Designing a nanobody against a phage HPr domain-containing protein

How can a binder cover exposed hydrophobic side chains while accommodating the charges around them? That is the problem posed by this site on an HPr domain-containing protein from unclassified Caudoviricetes, where methionine and phenylalanine lie near glutamates and lysines. Every structure and binding effect described here is predicted by computation, not measured.

Target sequence: MTKYKIHFHTPEEVKAFVEFASQQNYDIDISLNHYTIDAKSIMGIFSLDLSKELIITFHCSDEEAKEFYENFQKLLDN

Starting nanobody: QVQLVESGGGLVQAGGSLRLSCAASGNIYKDHMWGWYRQTPGSQRELVATILYLEDDPAGNTNYVDSVKGRFTISGDNAKNTVYLQMSSLKPEDTAVYYCNLVVVYEDSPDIDDYWGQGTQVTVSS

In silico complex, binder last:
Amino acid sequence: MTKYKIHFHTPEEVKAFVEFASQQNYDIDISLNHYTIDAKSIMGIFSLDLSKELIITFHCSDEEAKEFYENFQKLLDN
Amino acid sequence: QVQLVESGGGLVQAGGSLRLSCAASGNIYKDHMWGWYRQTPGSQRELVATILYLEDDPAGNTNYVDSVKGRFTISGDNAKNTVYLQMSSLKPEDTAVYYCNLVVVYEDSPDIDDYWGQGTQVTVSS
Repeated sequence: MTKYKIHFHTPEEVKAFVEFASQQNYDIDISLNHYTIDAKSIMGIFSLDLSKELIITFHCSDEEAKEFYENFQKLLDN
Repeated sequence: QVQLVESGGGLVQAGGSLRLSCAASGNIYKDHMWGWYRQTPGSQRELVATILYLEDDPAGNTNYVDSVKGRFTISGDNAKNTVYLQMSSLKPEDTAVYYCNLVVVYEDSPDIDDYWGQGTQVTVSS
């Protein structure tokens, strides 16, 4: 399992993340402190404190997780 | 299409209070989240507070950025399609343009409707 940090600055970034995460065949979790939710659930993410940095946990290979994270960062830069 | 209108900004002395309001032009019958954001020139827009309303739970779930906890209160009046930000113990650091945000969420979809107001200036003088 591979973990990354993320901070969503706008609701559109959350939408983009969930859309991209939903295209993957592996599970992805987002957590804040002791709360863990399914990253493919947009309402789950909106229930978290979005002013905070969050932890993404990828249930896939390290290479798959890195590819996801890099591609998502490119989407936000556009 | 929903339009958001903010009001209540202005000039206030440090330690003072302001109440921001944001009214939506249409009815909101779905899960939705109101947000207040703020921005200073040359900086990224910062989330200040959110209140999330679920269709089957009329009590809102609130979150605040650490710098405003205990000083600011977000609240909603769903009958009026309006969100408020009560700002107390204001500091010069709170000076910014404040933006109202509304997100409407659709069942079984990552799709959202995302609406922004035009912004209202809050200036806190020392």

Numbering runs sequentially along each chain, without an antibody scheme. Target residues are always called so; all others belong to the binder. Each variant is made from, and compared with, the best design so far, called the working design.

Problem: Do L52H and I112T together weaken or strengthen the predicted grip?

Solution: They weaken it greatly. L52 in CDR2 originally rests on target M43 and S47, and I112 in CDR3 on target P11, K15 and F46. The variant has no reliable pose. Losing hydrophobic cover is a plausible cause, though neither substitution is isolated.

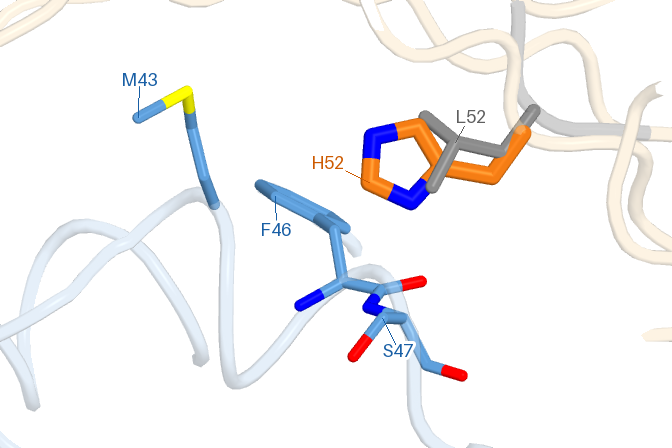
L52H near target M43, F46 and S47, with the old side chain gray, the new one orange and target residues blue. Throughout, dashed lines are the polar contacts of just the one model drawn; the text goes by what most predictions agree on, which may be fewer bonds.

Problem: How does the N101Y and D114H variant compare in predicted affinity?

Solution: It falls short. In CDR3, Y101 presses on target P11, which asparagine only grazes, and H114 meets target K15 instead of placing an acid near target E12. However, V103 loses target P11, and D111 and I112 lose target K15, salt bridge included. These losses may outweigh new hydrogen bonds to the target backbone.

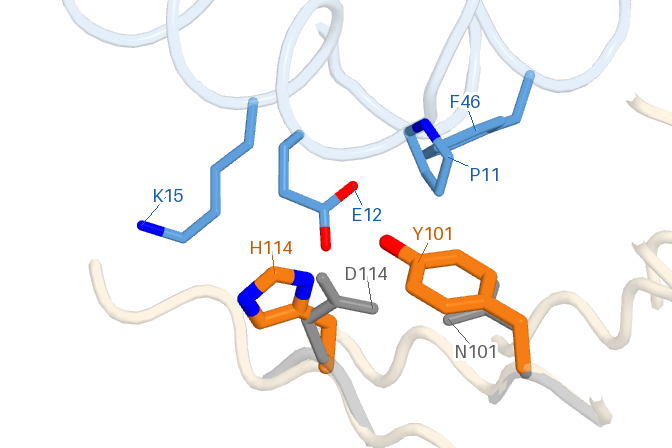
D114H and N101Y near target P11, E12, K15 and F46, with the old binder laid onto the new pose.

Problem: Where does N101D alone land in predicted binding?

Solution: On par. D101 and D114 both settle against target P11, but proline offers an acid no charged partner, which may explain the lack of gain.

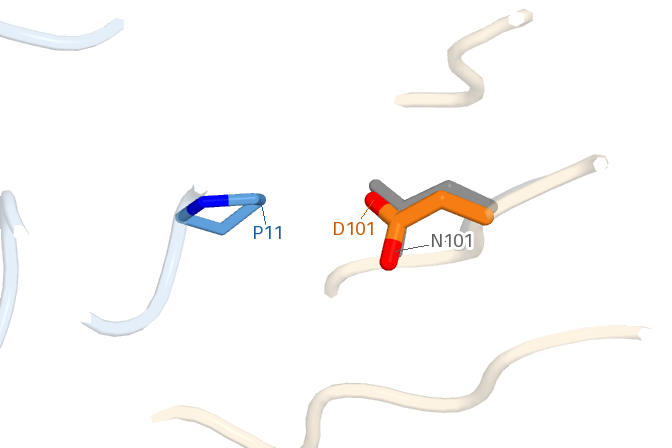
N101D beside target P11.

Problem: Does M33F improve or worsen predicted binding?

Solution: It worsens it. Both side chains at this CDR1 position lie against target F46, so the contacts do not explain the decline. A rigid ring may fit less easily than flexible methionine.

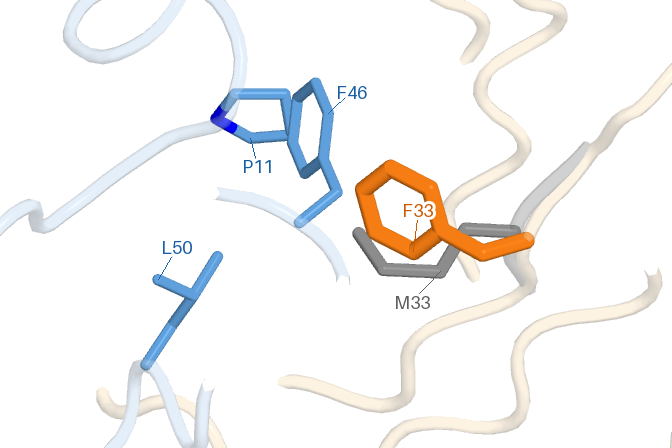
M33F with target P11, F46 and L50.

Problem: Would dropping the D31I and D114K variant mean missing a better binder?

Solution: No, predicted binding declines sharply. D31 in CDR1 originally touches target M43, and D114 sits near target E12. Isoleucine and lysine look complementary on paper, yet no dependable pose emerges, leaving the cause unresolved.

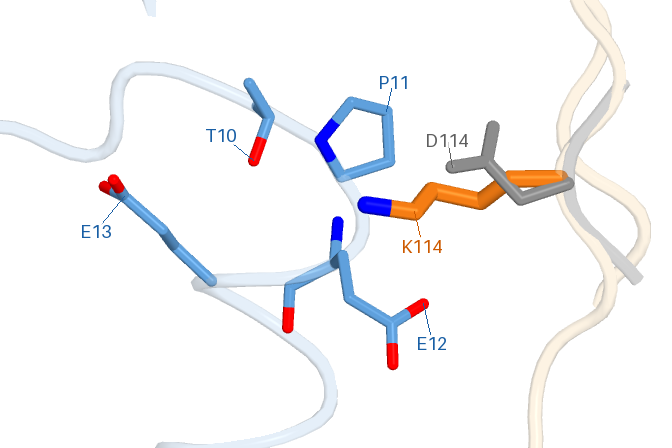
D114K near target T10, P11, E12 and E13, with the variant laid onto the earlier design's pose.

Problem: Do N101I and D111W loosen or tighten the modelled grip?

Solution: They loosen it greatly. I101 leans on target P11, while W111 in CDR3 trades a salt bridge with target K15 for contact with target E19. Putting a bulky ring among charges may contribute, and new contacts with target M43 and S47 do not compensate.

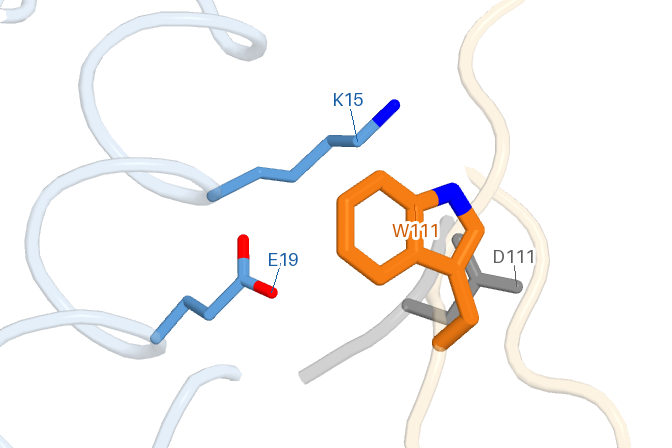
D111W with target K15 and E19.

Problem: How does the D31N and V105L variant compare in predicted affinity?

Solution: It outperforms the working design, and both substitutions are carried forward. N31 still touches target M43, and L105 in CDR3 still covers target M43 and F46. D114 gains target P11, while L52 leaves target M43. A larger aliphatic side chain and one less charge may suit this greasy patch, but the credit cannot be divided.

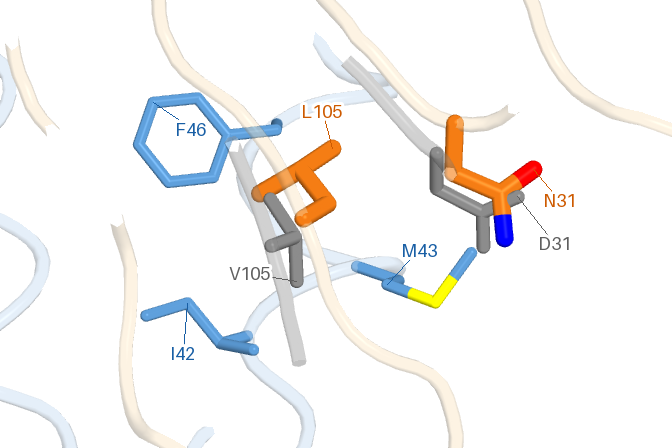
V105L and D31N near target I42, M43 and F46.

Problem: Where does the N101T and Y106F variant land in predicted binding?

Solution: Below the working design. T101 loses even a light touch on target P11, and D114 also leaves that proline. F106 in CDR3 merely brushes target I42 and M43, much as tyrosine brushes the latter. Thinner cover of the proline may be the cost.

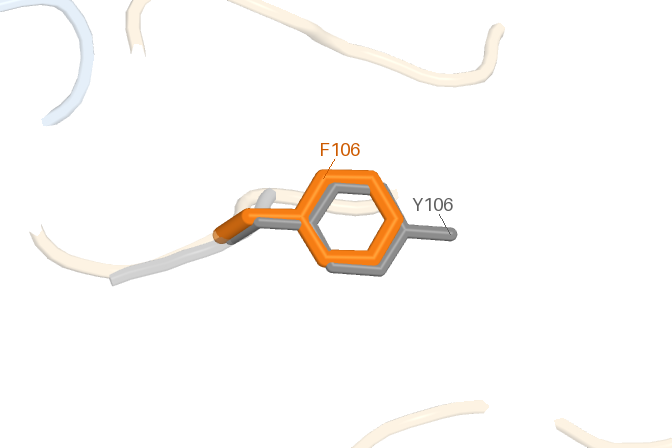
Y106F, with no target residue close enough to draw.

Problem: Do N31G and L52G improve or worsen predicted binding?

Solution: They worsen it. The glycines give up contacts with target M43 and S47, respectively. L54 picks up target F46 and S47, apparently too little to replace two side chains, and glycine may also loosen the loops.

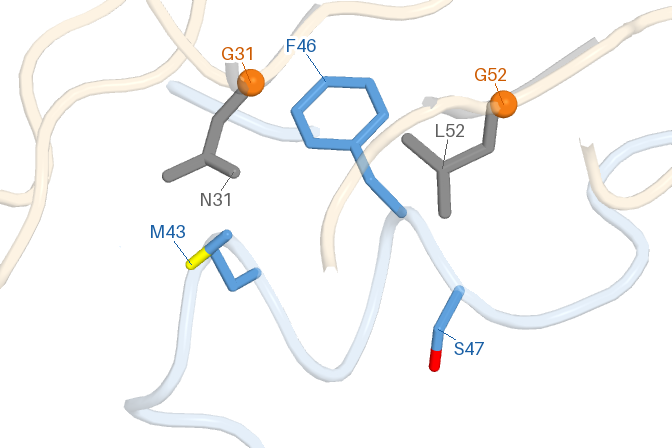
L52G and N31G near target M43, F46 and S47.

Problem: Would dropping D114S mean missing a better binder?

Solution: Yes, it is predicted to bind better and joins the working design. Aspartate lies against target P11 and E12, bringing two negative charges together. Serine instead hydrogen-bonds to target E12, and framework W116 gains contact with target T10. This lone substitution probably helps by exchanging repulsion for a compact hydrogen-bond donor.

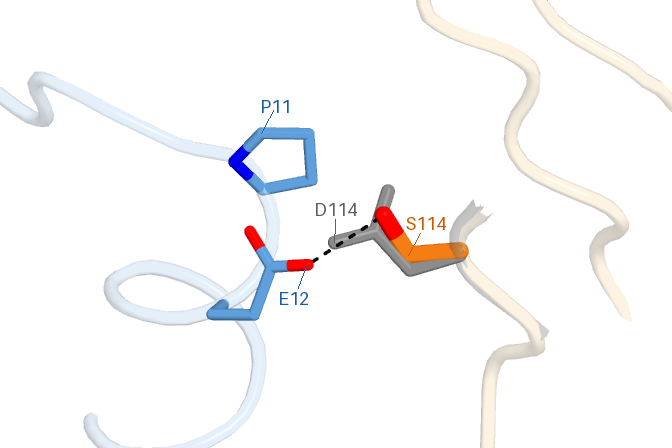
D114S with target P11 and E12.

Problem: Do L52I and L105N weaken or strengthen the predicted grip?

Solution: Neither, so the working design stays. I52 adds target M43 and F46 to its contact with target S47, while N105 keeps target M43 but loses target F46. One position may be covering for the other. Elsewhere, a backbone hydrogen bond forms to target K15 and another to target S51 disappears.

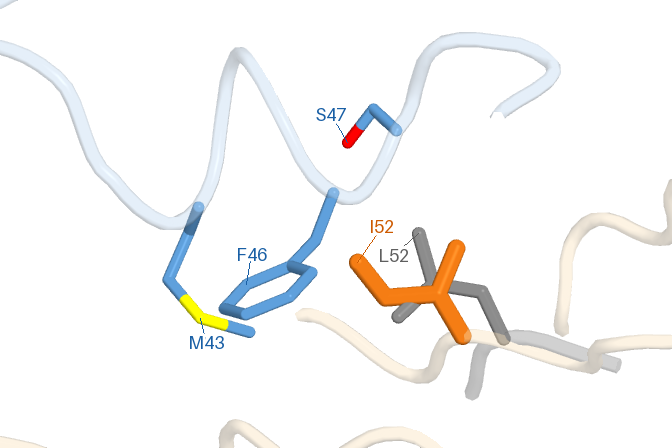
L52I with target M43, F46 and S47.

Problem: How does the M33L and L105F variant compare in predicted affinity?

Solution: It matches the working design closely. L33 retains target F46, and F105 retains target M43 and F46. V103 loses target F46 and I112 loses target P11, suggesting that the larger ring redistributes packing without adding to it.

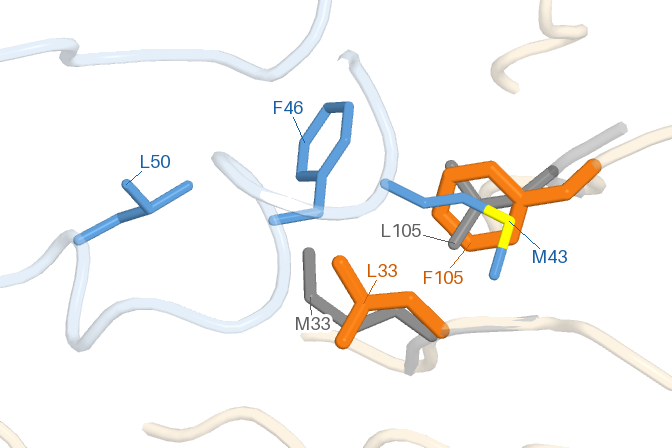
L105F and M33L near target M43, F46 and L50.

Problem: Where does H32N land in predicted binding?

Solution: On par. Neither side chain at this CDR1 position keeps a lasting hold on the target, so there is probably little to gain or lose.

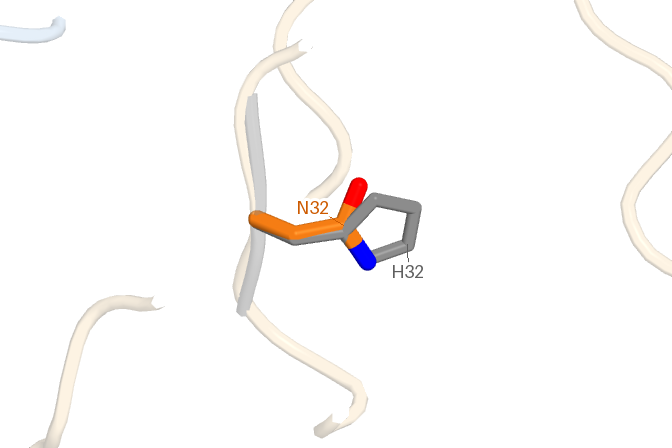
H32N, with no target residue close enough to draw.

Problem: Do L52W and Y106R improve or worsen predicted binding?

Solution: They worsen it greatly. W52 gives up leucine's contact with target S47 and only skims target F46, while R106 loses tyrosine's faint touch on target M43. Tryptophan may be too bulky here, although arginine could share the blame.

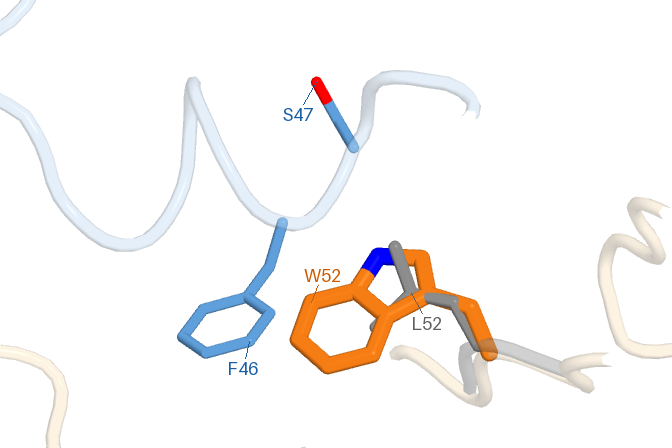
L52W with target F46 and S47.

Problem: Would dropping L54Y mean missing a better binder?

Solution: No, predicted binding is about the same. Leucine in CDR2 just reaches target M43 and S47. Tyrosine sits more firmly on the methionine, but N31 loses it, so the changes may cancel.

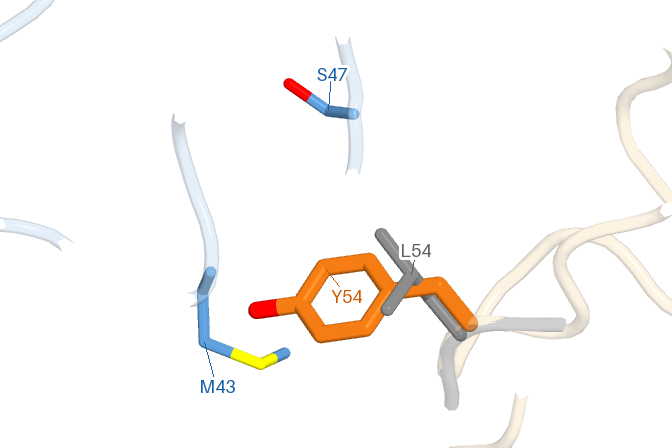
L54Y with target M43 and S47.

Problem: Do N31W and S109F loosen or tighten the modelled grip?

Solution: Neither. W31 touches target M43 as asparagine does, and F109 in CDR3 grazes target I42 as serine does. The added aromatic surface seems to find nothing new to cover.

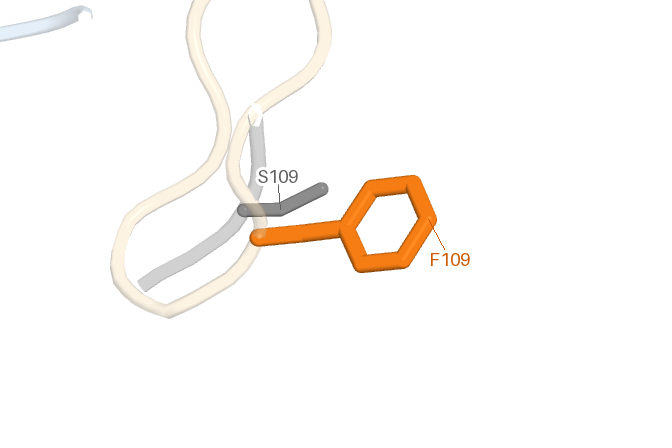
S109F, with no target residue close enough to draw.

Problem: How does the P110L and D111R variant compare in predicted affinity?

Solution: It is about level. Proline in CDR3 brushes target V18 and I42, and leucine adds only faint contacts with target K15, S22 and K40. D111 by now sits near the like-charged target E19. Arginine removes that pairing but finds no stable partner, suggesting that this stretch of loop is peripheral.

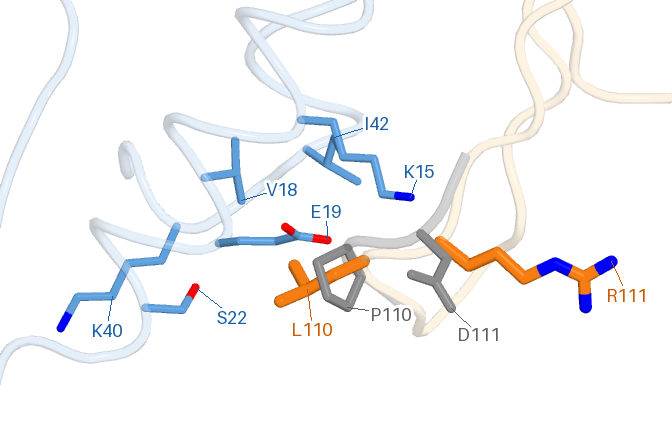
P110L and D111R near target K15, V18, E19, S22, K40 and I42.

The best design overall carries D31N, V105L and D114S. It is predicted to bind far better than the start, with a confidently modelled interface.

Final nanobody: QVQLVESGGGLVQAGGSLRLSCAASGNIYKNHMWGWYRQTPGSQRELVATILYLEDDPAGNTNYVDSVKGRFTISGDNAKNTVYLQMSSLKPEDTAVYYCNLVVLYEDSPDIDSYWGQGTQVTVSS

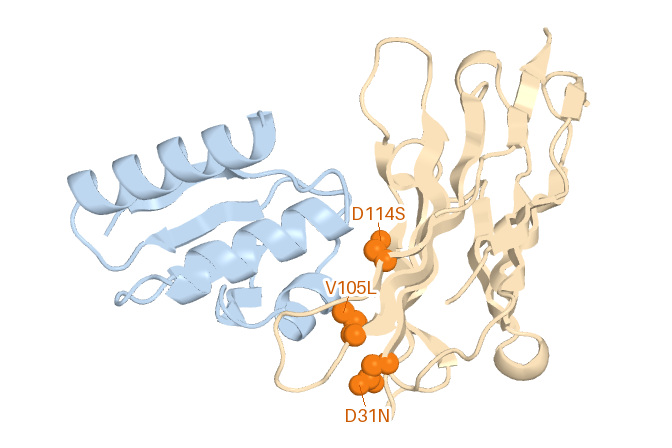
The final complex, with the target pale blue, the binder pale orange and side chains that differ from the start as orange spheres.

What does this target want? The predictions favor hydrophobic cover over target P11, M43 and F46, supplied by M33, V103, L105 and I112, with N31 alongside. Position 33 prefers methionine to phenylalanine, while 105 tolerates several side chains in combination with other changes. Leucine or isoleucine suits position 52, by target S47; every variant with histidine, glycine or tryptophan there fares worse, though each has a second substitution.

Beside target E12, the predictions favor a small, neutral hydrogen-bond donor at 114. Variants containing histidine or lysine there lose ground, so an opposite charge is no guarantee. Framework contacts, never varied here, complete the interface: Q44 hydrogen-bonds to target H9, L47 rests on target L50 and S51, D66 pairs with target K52, and W116 meets target T10, P11 and E12. The computed results argue against stripping side chains from the hydrophobic patch, leaving an acid at 114, or adding bulk at the rim simply to make more contact.